# Minibinder variants against barley plastocyanin

The target is chloroplastic plastocyanin from Hordeum vulgare: QDVLLGANGGVLVFEPNDFSVKAGETITFKNNAGYPHNVVFDEDAVPSGVDVSKISQEEYLTAPGETFSVTLTVPGTYGFYCEPHAGAGMVGKVTVN

The starting minibinder is: MKNKPRYKGLSKAEKRRARQLKLFRDLRDKVDEYRRLKREGGSAADRARARTLLFQMRMYPPDVRAPHEDVIRQQ

Here is the predicted structure of the unmutated complex.
Amino acid sequence: QDVLLGANGGVLVFEPNDFSVKAGETITFKNNAGYPHNVVFDEDAVPSGVDVSKISQEEYLTAPGETFSVTLTVPGTYGFYCEPHAGAGMVGKVTVN
Amino acid sequence: MKNKPRYKGLSKAEKRRARQLKLFRDLRDKVDEYRRLKREGGSAADRARARTLLFQMRMYPPDVRAPHEDVIRQQ
């Protein structure tokens, strides 16, 4: 599952911002436009027992084409956001089956 | 906790602040390069890089951009 960090033209969104994956499927976030970006999972919006510090990309991606890949193993819904752009509405949700 | 310890390691707030400081530094370096290209550069490549830098600088959060708004807004 590929996810753009910023849509073409610098639109501050995850693309897609609501999707599903199978447990253990790789999610790859690509630094596309409108950087700097990161990917922070919300500890109040993940399945019980998930350590968000282990699955988040807290350091900023500042160059085009940089990627962050993660696998999620606990079924449930995971909320995430781009820390510098959350105020602009750059948030997302992944459902793990 | 020893001798008025603040914490055993960096808090979430302190880690966030450290990332923010890196972001301030990164933007300042882009502004400095943009100013250099506008002062000294004249090639098509220099002009293209300056346009790319200006677009990138506008994508930083408002609080990070604030010290440089006179450069970022004028272009």
């Amino acid at each position: 599952q590929d996810v753009l960090l910023g849509a073409n033209g610098g639109v501050l969104v995850f693309e897609p911002n609501d999707f599903s994956v199978k447990a253990g499927e790789t999610i790859t976030f690509k630094n596309n436009a409108g950087y700097p970006h990161n990917v922070v999972f919300d500890e109040d919006a993940v399945p019980s027992g998930v350590d968000v510090s282990k699955i988040s990309q807290e350091e900023y991606l500042t160059a085009p084409g940089e990627t962050f890949s993660v696998t999620l193993t606990v079924p449930g819904t995971y909320g995430f956001y781009c820390e510098p752009h959350a105020g602009a509405g750059m948030v997302g949700k992944v459902t793990v089956n | 906790m020893k001798n008025k310890p603040r914490y055993k390691g960096l808090s979430k707030a302190e880690k966030r602040r450290a990332r923010q400081l890196k972001l301030f530094r990164d933007l300042r370096d882009k502004v400095d390069e943009y100013r250099r290209l506008k002062r000294e550069g004249g090639s098509a490549a220099d002009r293209a890089r300056a346009r790319t830098l200006l677009f990138q600088m506008r994508m930083y959060p408002p609080d990070v951009r604030a010290p440089h708004e006179d450069v970022i807004r004028q272009q």

Nothing here is measured in the laboratory: all structures and effects on binding are computational predictions.

1. We begin with A44→S/M59→A/Q74→E. Only binder M59 has steady contacts, resting against target G34 and hydrogen-bonding through its backbone to target H85. Predicted binding is essentially unchanged, so the starting design remains the current lead. A59 keeps both interactions, which suggests that neither requires a long side chain.

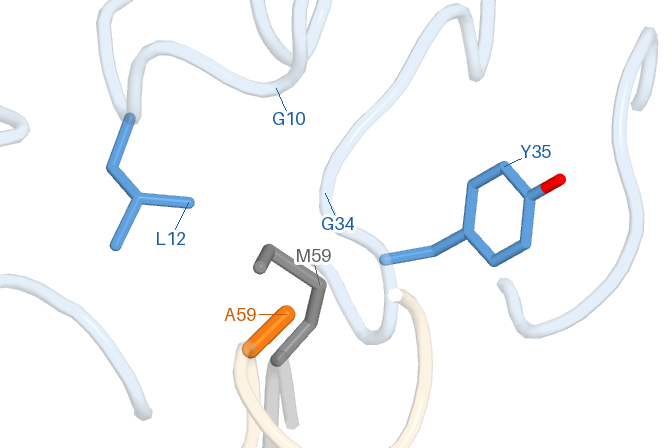
Binder M59→A near target G10, L12, G34 and Y35, with the old side chain gray, the new one orange and the target residues blue. Only one of the repeated predictions is pictured each time, with dashes for its possible hydrogen bonds; a bond that most other predictions lack is treated as absent in the text.

2. Next is Q20→A/K22→N/F55→Y. Binder K22 forms a salt bridge with target E59, while Q20 grazes target Y60 and F55 grazes target G9 and G10. This mutant is predicted to bind more weakly and is set aside. It has no reliable placement on the target. Losing the lysine's charge is a plausible cause, though the other replacements may contribute.

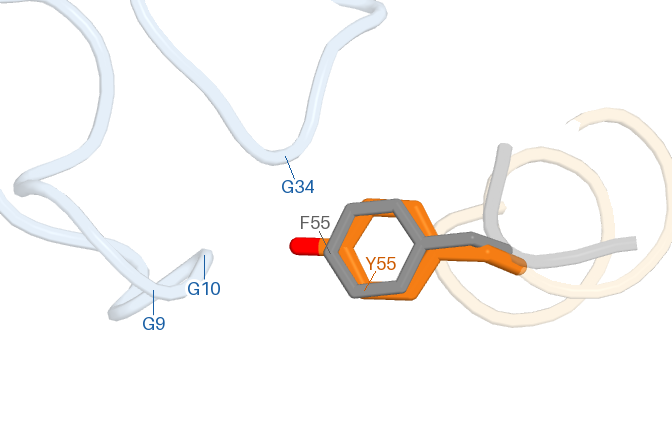
Binder F55→Y beside target G9, G10 and G34.

3. K22→E/M59→L/Y60→F alters the lysine paired with target E59, the methionine at target G34 and H85, and the binder's own Y60, which lies against target P36. The prediction is that it binds far more weakly, and the current lead stays. No dependable complex emerges. A glutamate facing target E59 could turn attraction into repulsion, but that replacement is not tested alone.

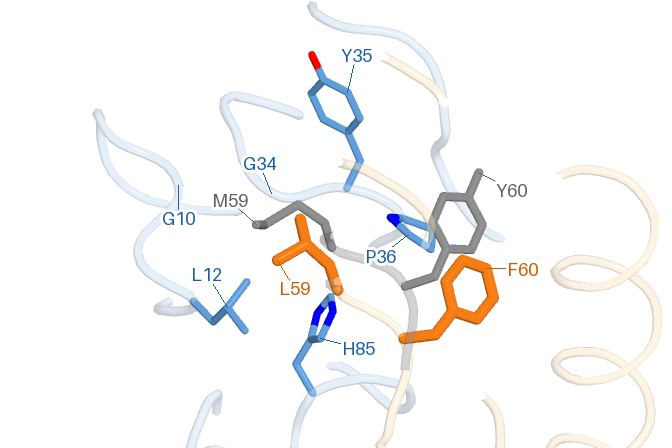
Binder M59→L/Y60→F with target G34, Y35, P36 and H85.

4. K2→A/K4→S/K15→R replaces binder lysines in the opening loop and first helix, none with a steady target contact. The mutant is predicted to bind slightly more tightly and becomes the current lead. R15 now forms a salt bridge with target E58. Arginine's longer reach and broad charged tip may explain the gain, although the loop replacements could share in it.

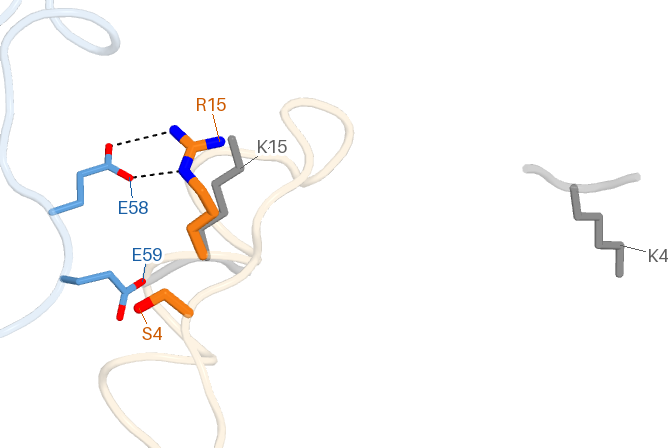
Binder K4→S/K15→R with target E58 and E59.

5. Now consider P5→R/R19→T/M59→H. Binder P5 has no steady partner, and M59 meets target G34 and H85. R19, on the first helix, forms salt bridges with target E58 and E83, hydrogen-bonds to the E58 backbone and lies along target E58, E59 and Y60. We keep the current lead, because this mutant is predicted to bind far more weakly. Its position is uncertain, but a short, neutral threonine is unlikely to do the arginine's work.

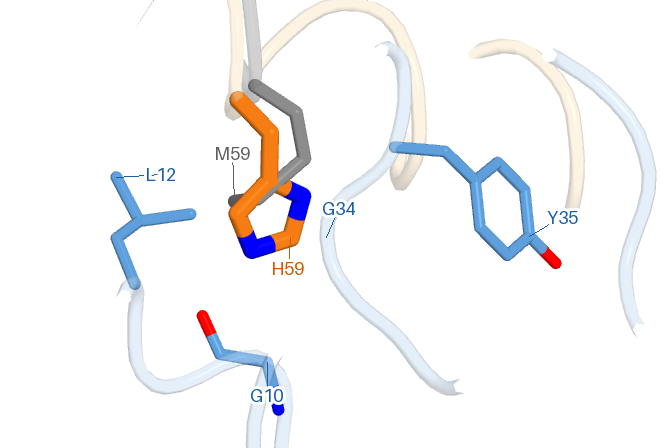
Binder M59→H near target G10, L12, G34 and Y35.

6. K12→Y/R19→H/P61→L changes the lysine paired with target E43, the arginine between target E58 and E83, and a loop proline resting on target P84. It is predicted to bind much more weakly and is dropped. Without a trustworthy structure, we can only infer that removing positive charge opposite these glutamates is costly; the proline may matter too.

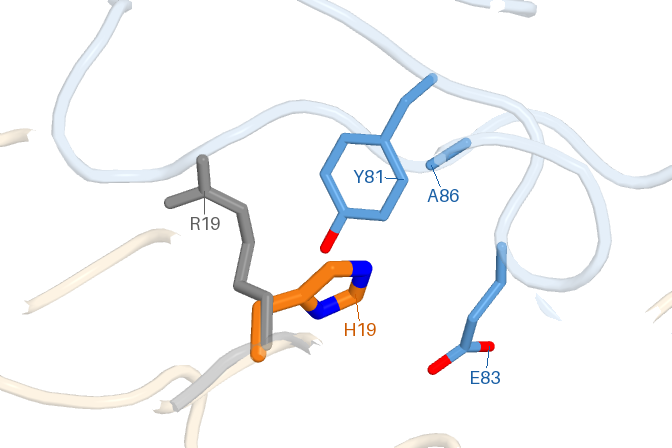
Binder R19→H with target Y81, E83 and A86, the old binder overlaid on the new pose.

7. R16→K/R19→H/L23→V lies wholly in the binder's first helix. R16 pairs with target E83, R19 with target E58 and E83, and L23 sits against target P36 and Y60. This combination is predicted to bind far more weakly, leaving the current lead in place. No clear binding arrangement is found. Lysine keeps a charge and valine stays hydrophobic, so the shorter, mostly neutral histidine is the main suspect.

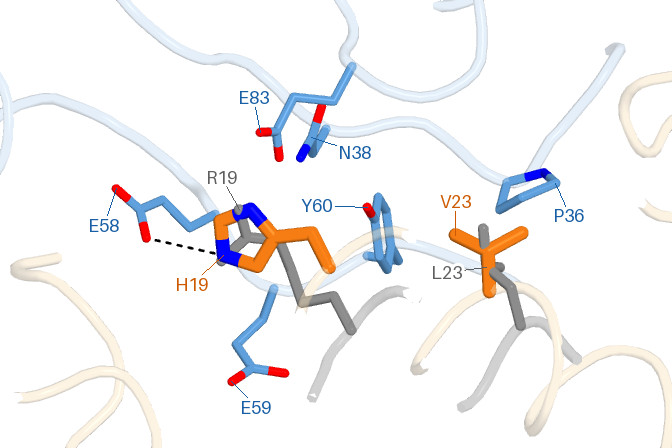
Binder R19→H/L23→V among target P36, E58, Y60 and E83.

8. In P5→E/M59→K/P67→E, neither binder proline has a steady contact, while M59 meets target G34 and H85. Predicted binding hardly moves, and the current lead is retained. K59 keeps those contacts and also touches target G10, hydrogen-bonding to its backbone, while binder M1 settles along target K54, I55 and S56. Extra contacts evidently need not improve a design.

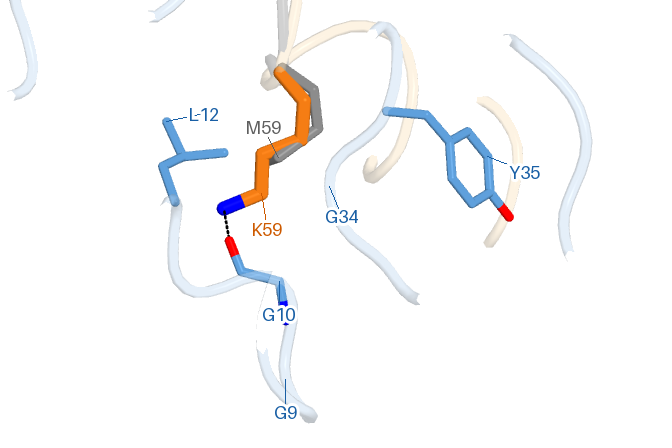
Binder M59→K beside target G9, G10, L12 and G34.

9. S4→Y/R19→Y/M59→Y puts tyrosine in place of a serine with no steady partner, the arginine bridging target E58 and E83, and the methionine at target G34 and H85. The mutant is predicted to bind more weakly and is not kept. The binder shifts, with Y4 hydrogen-bonding to the backbone of target S53 and Y59 reaching target G10 and L12. Y19 still lies along target E58, E59 and Y60 but makes no salt bridges, suggesting that covering this surface cannot substitute for matching its charge.

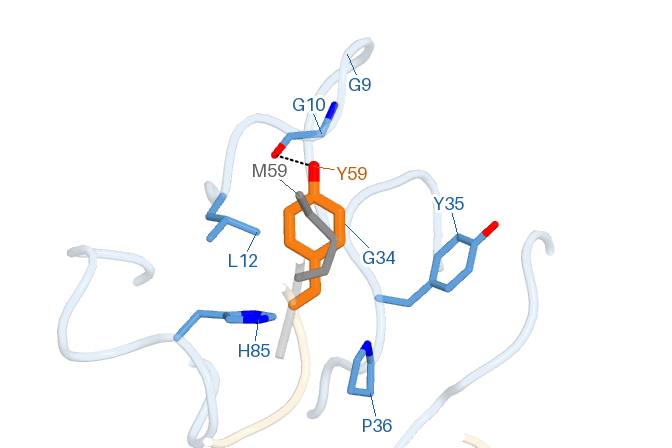
Binder M59→Y with target G10, L12, G34 and H85.

10. S4→Q/P5→Y/R19→H combines loop positions that lack steady contacts with the arginine at target E58 and E83. The result is predicted to bind far more weakly, so the current lead stands. The binder cannot be placed with confidence. Since R19 is the only interface residue replaced, this is stronger evidence that histidine cannot stand in for it.

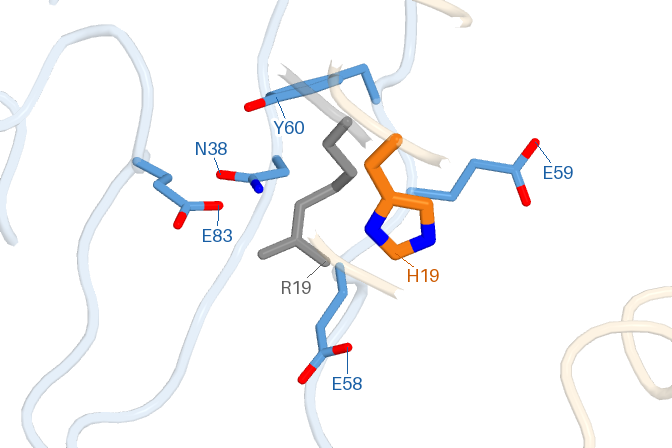
Binder R19→H among target N38, E58, E59, Y60 and E83.

11. M1→S/P5→E/R6→K/M59→Q changes opening-loop residues without steady partners, plus the methionine at target G34 and H85. This one is predicted to bind more weakly and is left behind. Yet Q59 preserves the methionine's contacts, K6 gains a salt bridge with target E59, and binder N3 hydrogen-bonds to the target backbone at S56 and E58. The contacts do not explain the loss.

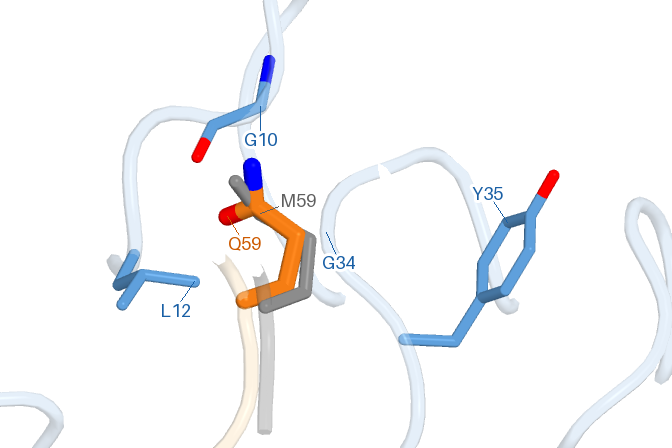
Binder M59→Q near target G10, L12, G34 and Y35.

12. We turn to F55→Q/Y60→F/Q74→E. Binder F55 brushes target G9 and G10, binder Y60 rests on target P36, and Q74 has no steady contact. The mutant is predicted to bind far more tightly and takes over as the current lead. F60 lies against both target Y35 and P36, binder D26 touches and hydrogen-bonds to that same Y35, and M59 reaches target G10. Q55 and E74 have no lasting partners. Removing the hydroxyl may suit the ring to this largely nonpolar patch, but Y60→F also appears in mutant 3 and cannot take sole credit.

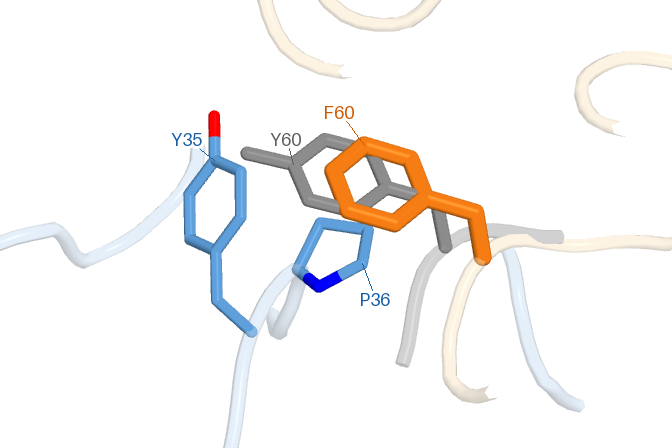
Binder Y60→F beside target Y35 and P36.

13. In M1→S/D26→L/E74→Q, only binder D26, on the first helix, has a steady partner, target Y35. There is no appreciable change in predicted binding, and we keep the current lead. L26 just grazes target Y60 and T62, and binder A2 engages target S53, S56 and E58, while M59 loses target G10 and F60 loses target Y35. Gains and losses may cancel, and the aspartate's hydrogen bond appears dispensable.

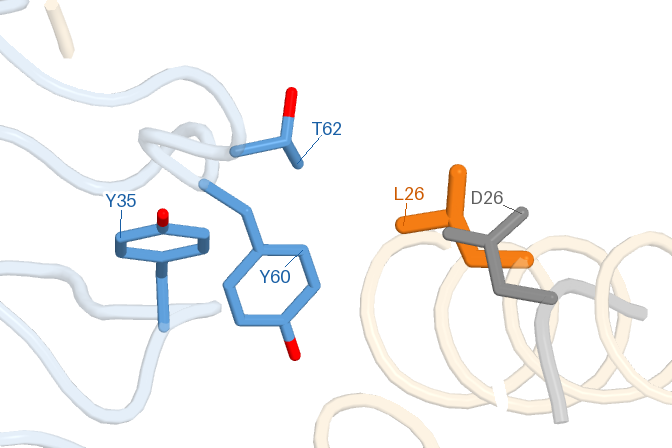
Binder D26→L with target Y35, Y60 and T62.

14. R15→K/R19→H/P61→L alters the arginine paired with target E58, the arginine spanning target E58 and E83, and the proline against target P84. Predicted to bind much more weakly, the mutant is discarded. Its contacts cannot be read reliably, but the result fits every earlier mutant carrying H19. The replacements from mutant 12 apparently cannot compensate.

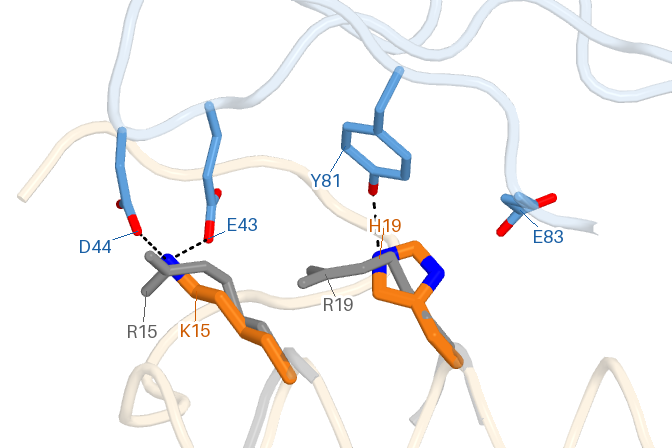
Binder R15→K/R19→H with target E43, D44, Y81 and E83, the old binder overlaid on the new pose.

15. R15→Y/R16→H/R19→F/L23→I replaces the arginines facing target E58 and E83, along with the leucine that now touches target Y35, P36 and Y60. It is predicted to bind far more weakly, and the current lead holds. No convincing complex is modelled. The likely reason is that these rings supply bulk without the positive charge that complements the glutamates.

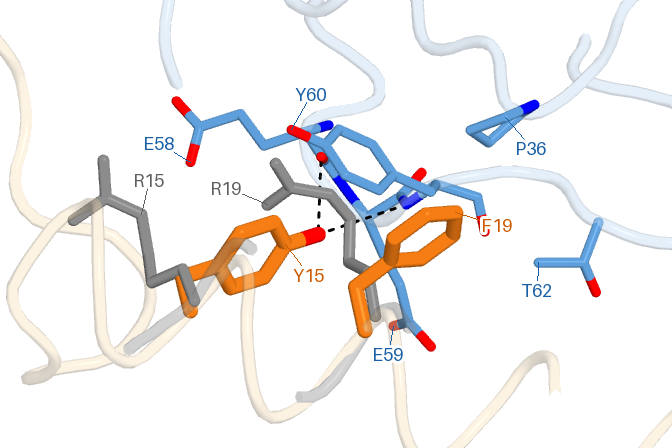
Binder R15→Y/R19→F with target P36, E58, E59 and Y60, the old binder overlaid on the new pose.

16. Next comes A2→P/D26→M/T52→E. Binder D26 hydrogen-bonds to target Y35, while A2 and T52 have no steady contacts. Predicted binding stays level, so nothing is carried forward. The binder shifts, bringing M26 against target P36 and K22 into a salt bridge with target E59. Meanwhile binder L23, M59 and F60 lose touch with target P36, G10 and Y35, respectively. This looks like an even trade.

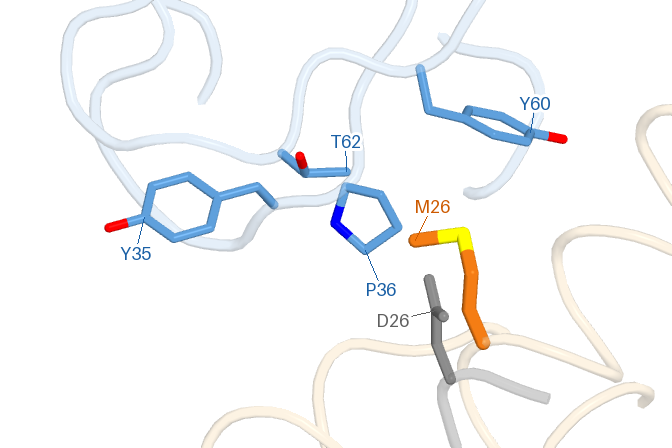
Binder D26→M near target Y35, P36, Y60 and T62.

17. D26→M/M59→L/F60→Y changes the aspartate at target Y35, the methionine at target G10, G34 and H85, and the phenylalanine on target Y35 and P36. The mutant is predicted to bind about as tightly as the current lead, which stays. In a shifted pose, M26 meets target P36 and T62, L59 meets target G10 and L12 while keeping the backbone bond, and binder Y60 touches only target P36. Restoring tyrosine has no net cost here, so either the other replacements compensate or phenylalanine matters less than mutant 12 suggests.

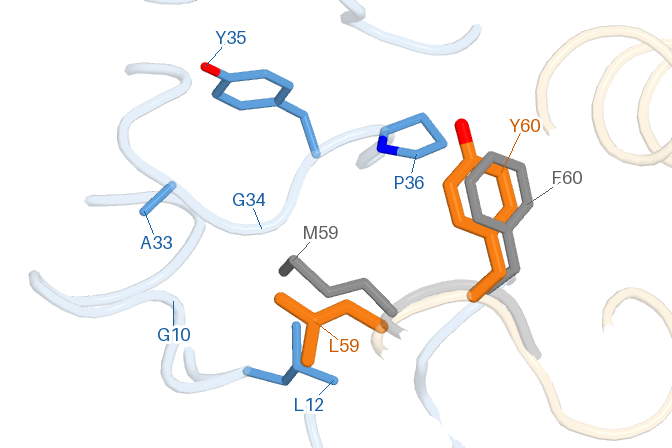
Binder M59→L/F60→Y with target G10, L12, Y35 and P36.

18. In R15→I/R16→Y/M59→W/P61→D, the outgoing arginines pair with target E58 and E83, M59 meets target G10, G34 and H85, and P61 rests on target P84. The mutant is predicted to bind far more weakly and goes no further. Its placement is unresolved. Lost salt bridges, a bulky tryptophan and a new negative charge near an acidic surface could all contribute.

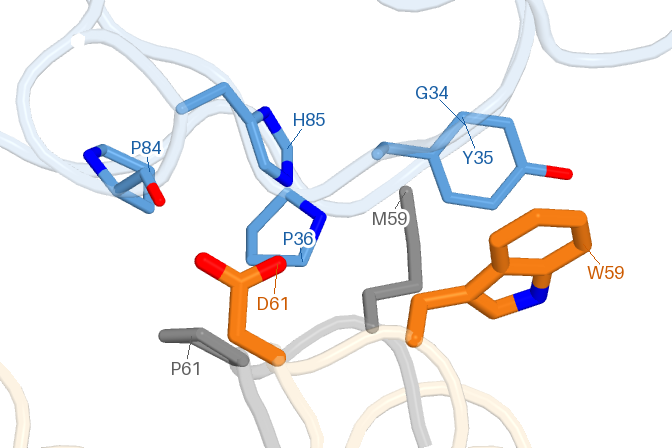
Binder M59→W/P61→D with target G34, Y35, P84 and H85, the old binder overlaid on the new pose.

19. M1→S/D26→L/T52→E/Q55→F replaces the aspartate bonded to target Y35 and binder residues with no steady contacts. This mutant is predicted to bind more tightly and becomes the current lead. The binder shifts so that L26 rests against target T62 and K22 pairs with target E59. E52 brushes target Y35, which F60 no longer touches, and F55 skims target G9 and G10. Since the first three replacements also occur in mutants with unchanged predictions, the gain may come from F55 or from the combination; the contacts do not settle which.

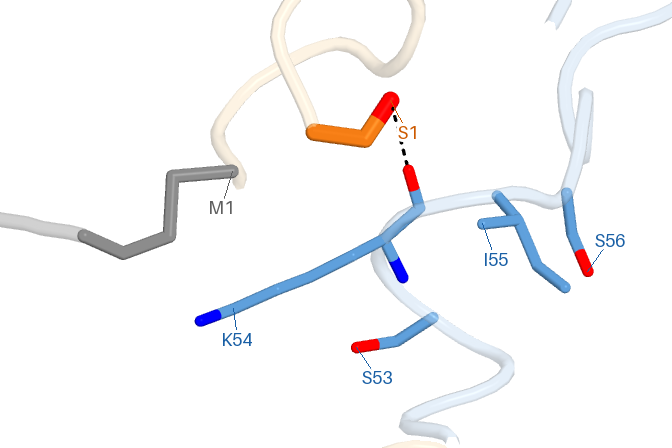
Binder M1→S with target S53, K54, I55 and S56, the old binder overlaid on the new pose.

Mutant 19 is the best design overall and is predicted to bind far more tightly than the start. It builds on mutants 4 and 12, and with position 55 back to phenylalanine, its net replacements are M1→S/K2→A/K4→S/K15→R/D26→L/T52→E/Y60→F/Q74→E.

Its sequence is: SANSPRYKGLSKAERRRARQLKLFRLLRDKVDEYRRLKREGGSAADRARARELLFQMRMFPPDVRAPHEDVIREQ

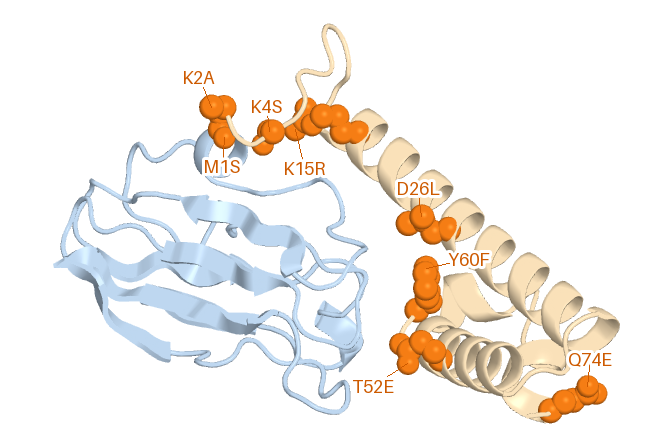
The whole final complex, with the target pale blue, the binder pale orange and the side chains that differ from the start as orange spheres.

So what does this target want? Above all, the predictions favor a positively charged helix facing its glutamates: binder K12 at target E43, R15 at target E58, R16 at target E83 and K22 at target E59. Among them sits R19, which links target E58 and E83 and also bonds to the target backbone. Arginine there is the best-supported preference, because every mutant replacing it is predicted to bind more weakly, usually by a wide margin, although each carries other replacements too.

Beside the charged patch, the predictions favor nonpolar side chains against the target's loops: leucine at binder 23 against target P36 and Y60, an aromatic ring at 60 against target P36, and proline at 61 against target P84. The best design has phenylalanine at 60 and leucine at 26, though neither is shown to help alone. Binder Q56 rests on target Y35 but is never varied. Binder position 59 is more permissive, probably because its bond to target H85 uses the backbone: alanine, lysine and leucine all appear there without a net predicted loss.

The predictions argue against trading the helix's positive residues for neutral, aromatic or acidic ones, especially at binder 19. They also give little reason to pursue extra contacts from the binder's opening loop, which repeatedly appear without any gain in predicted binding.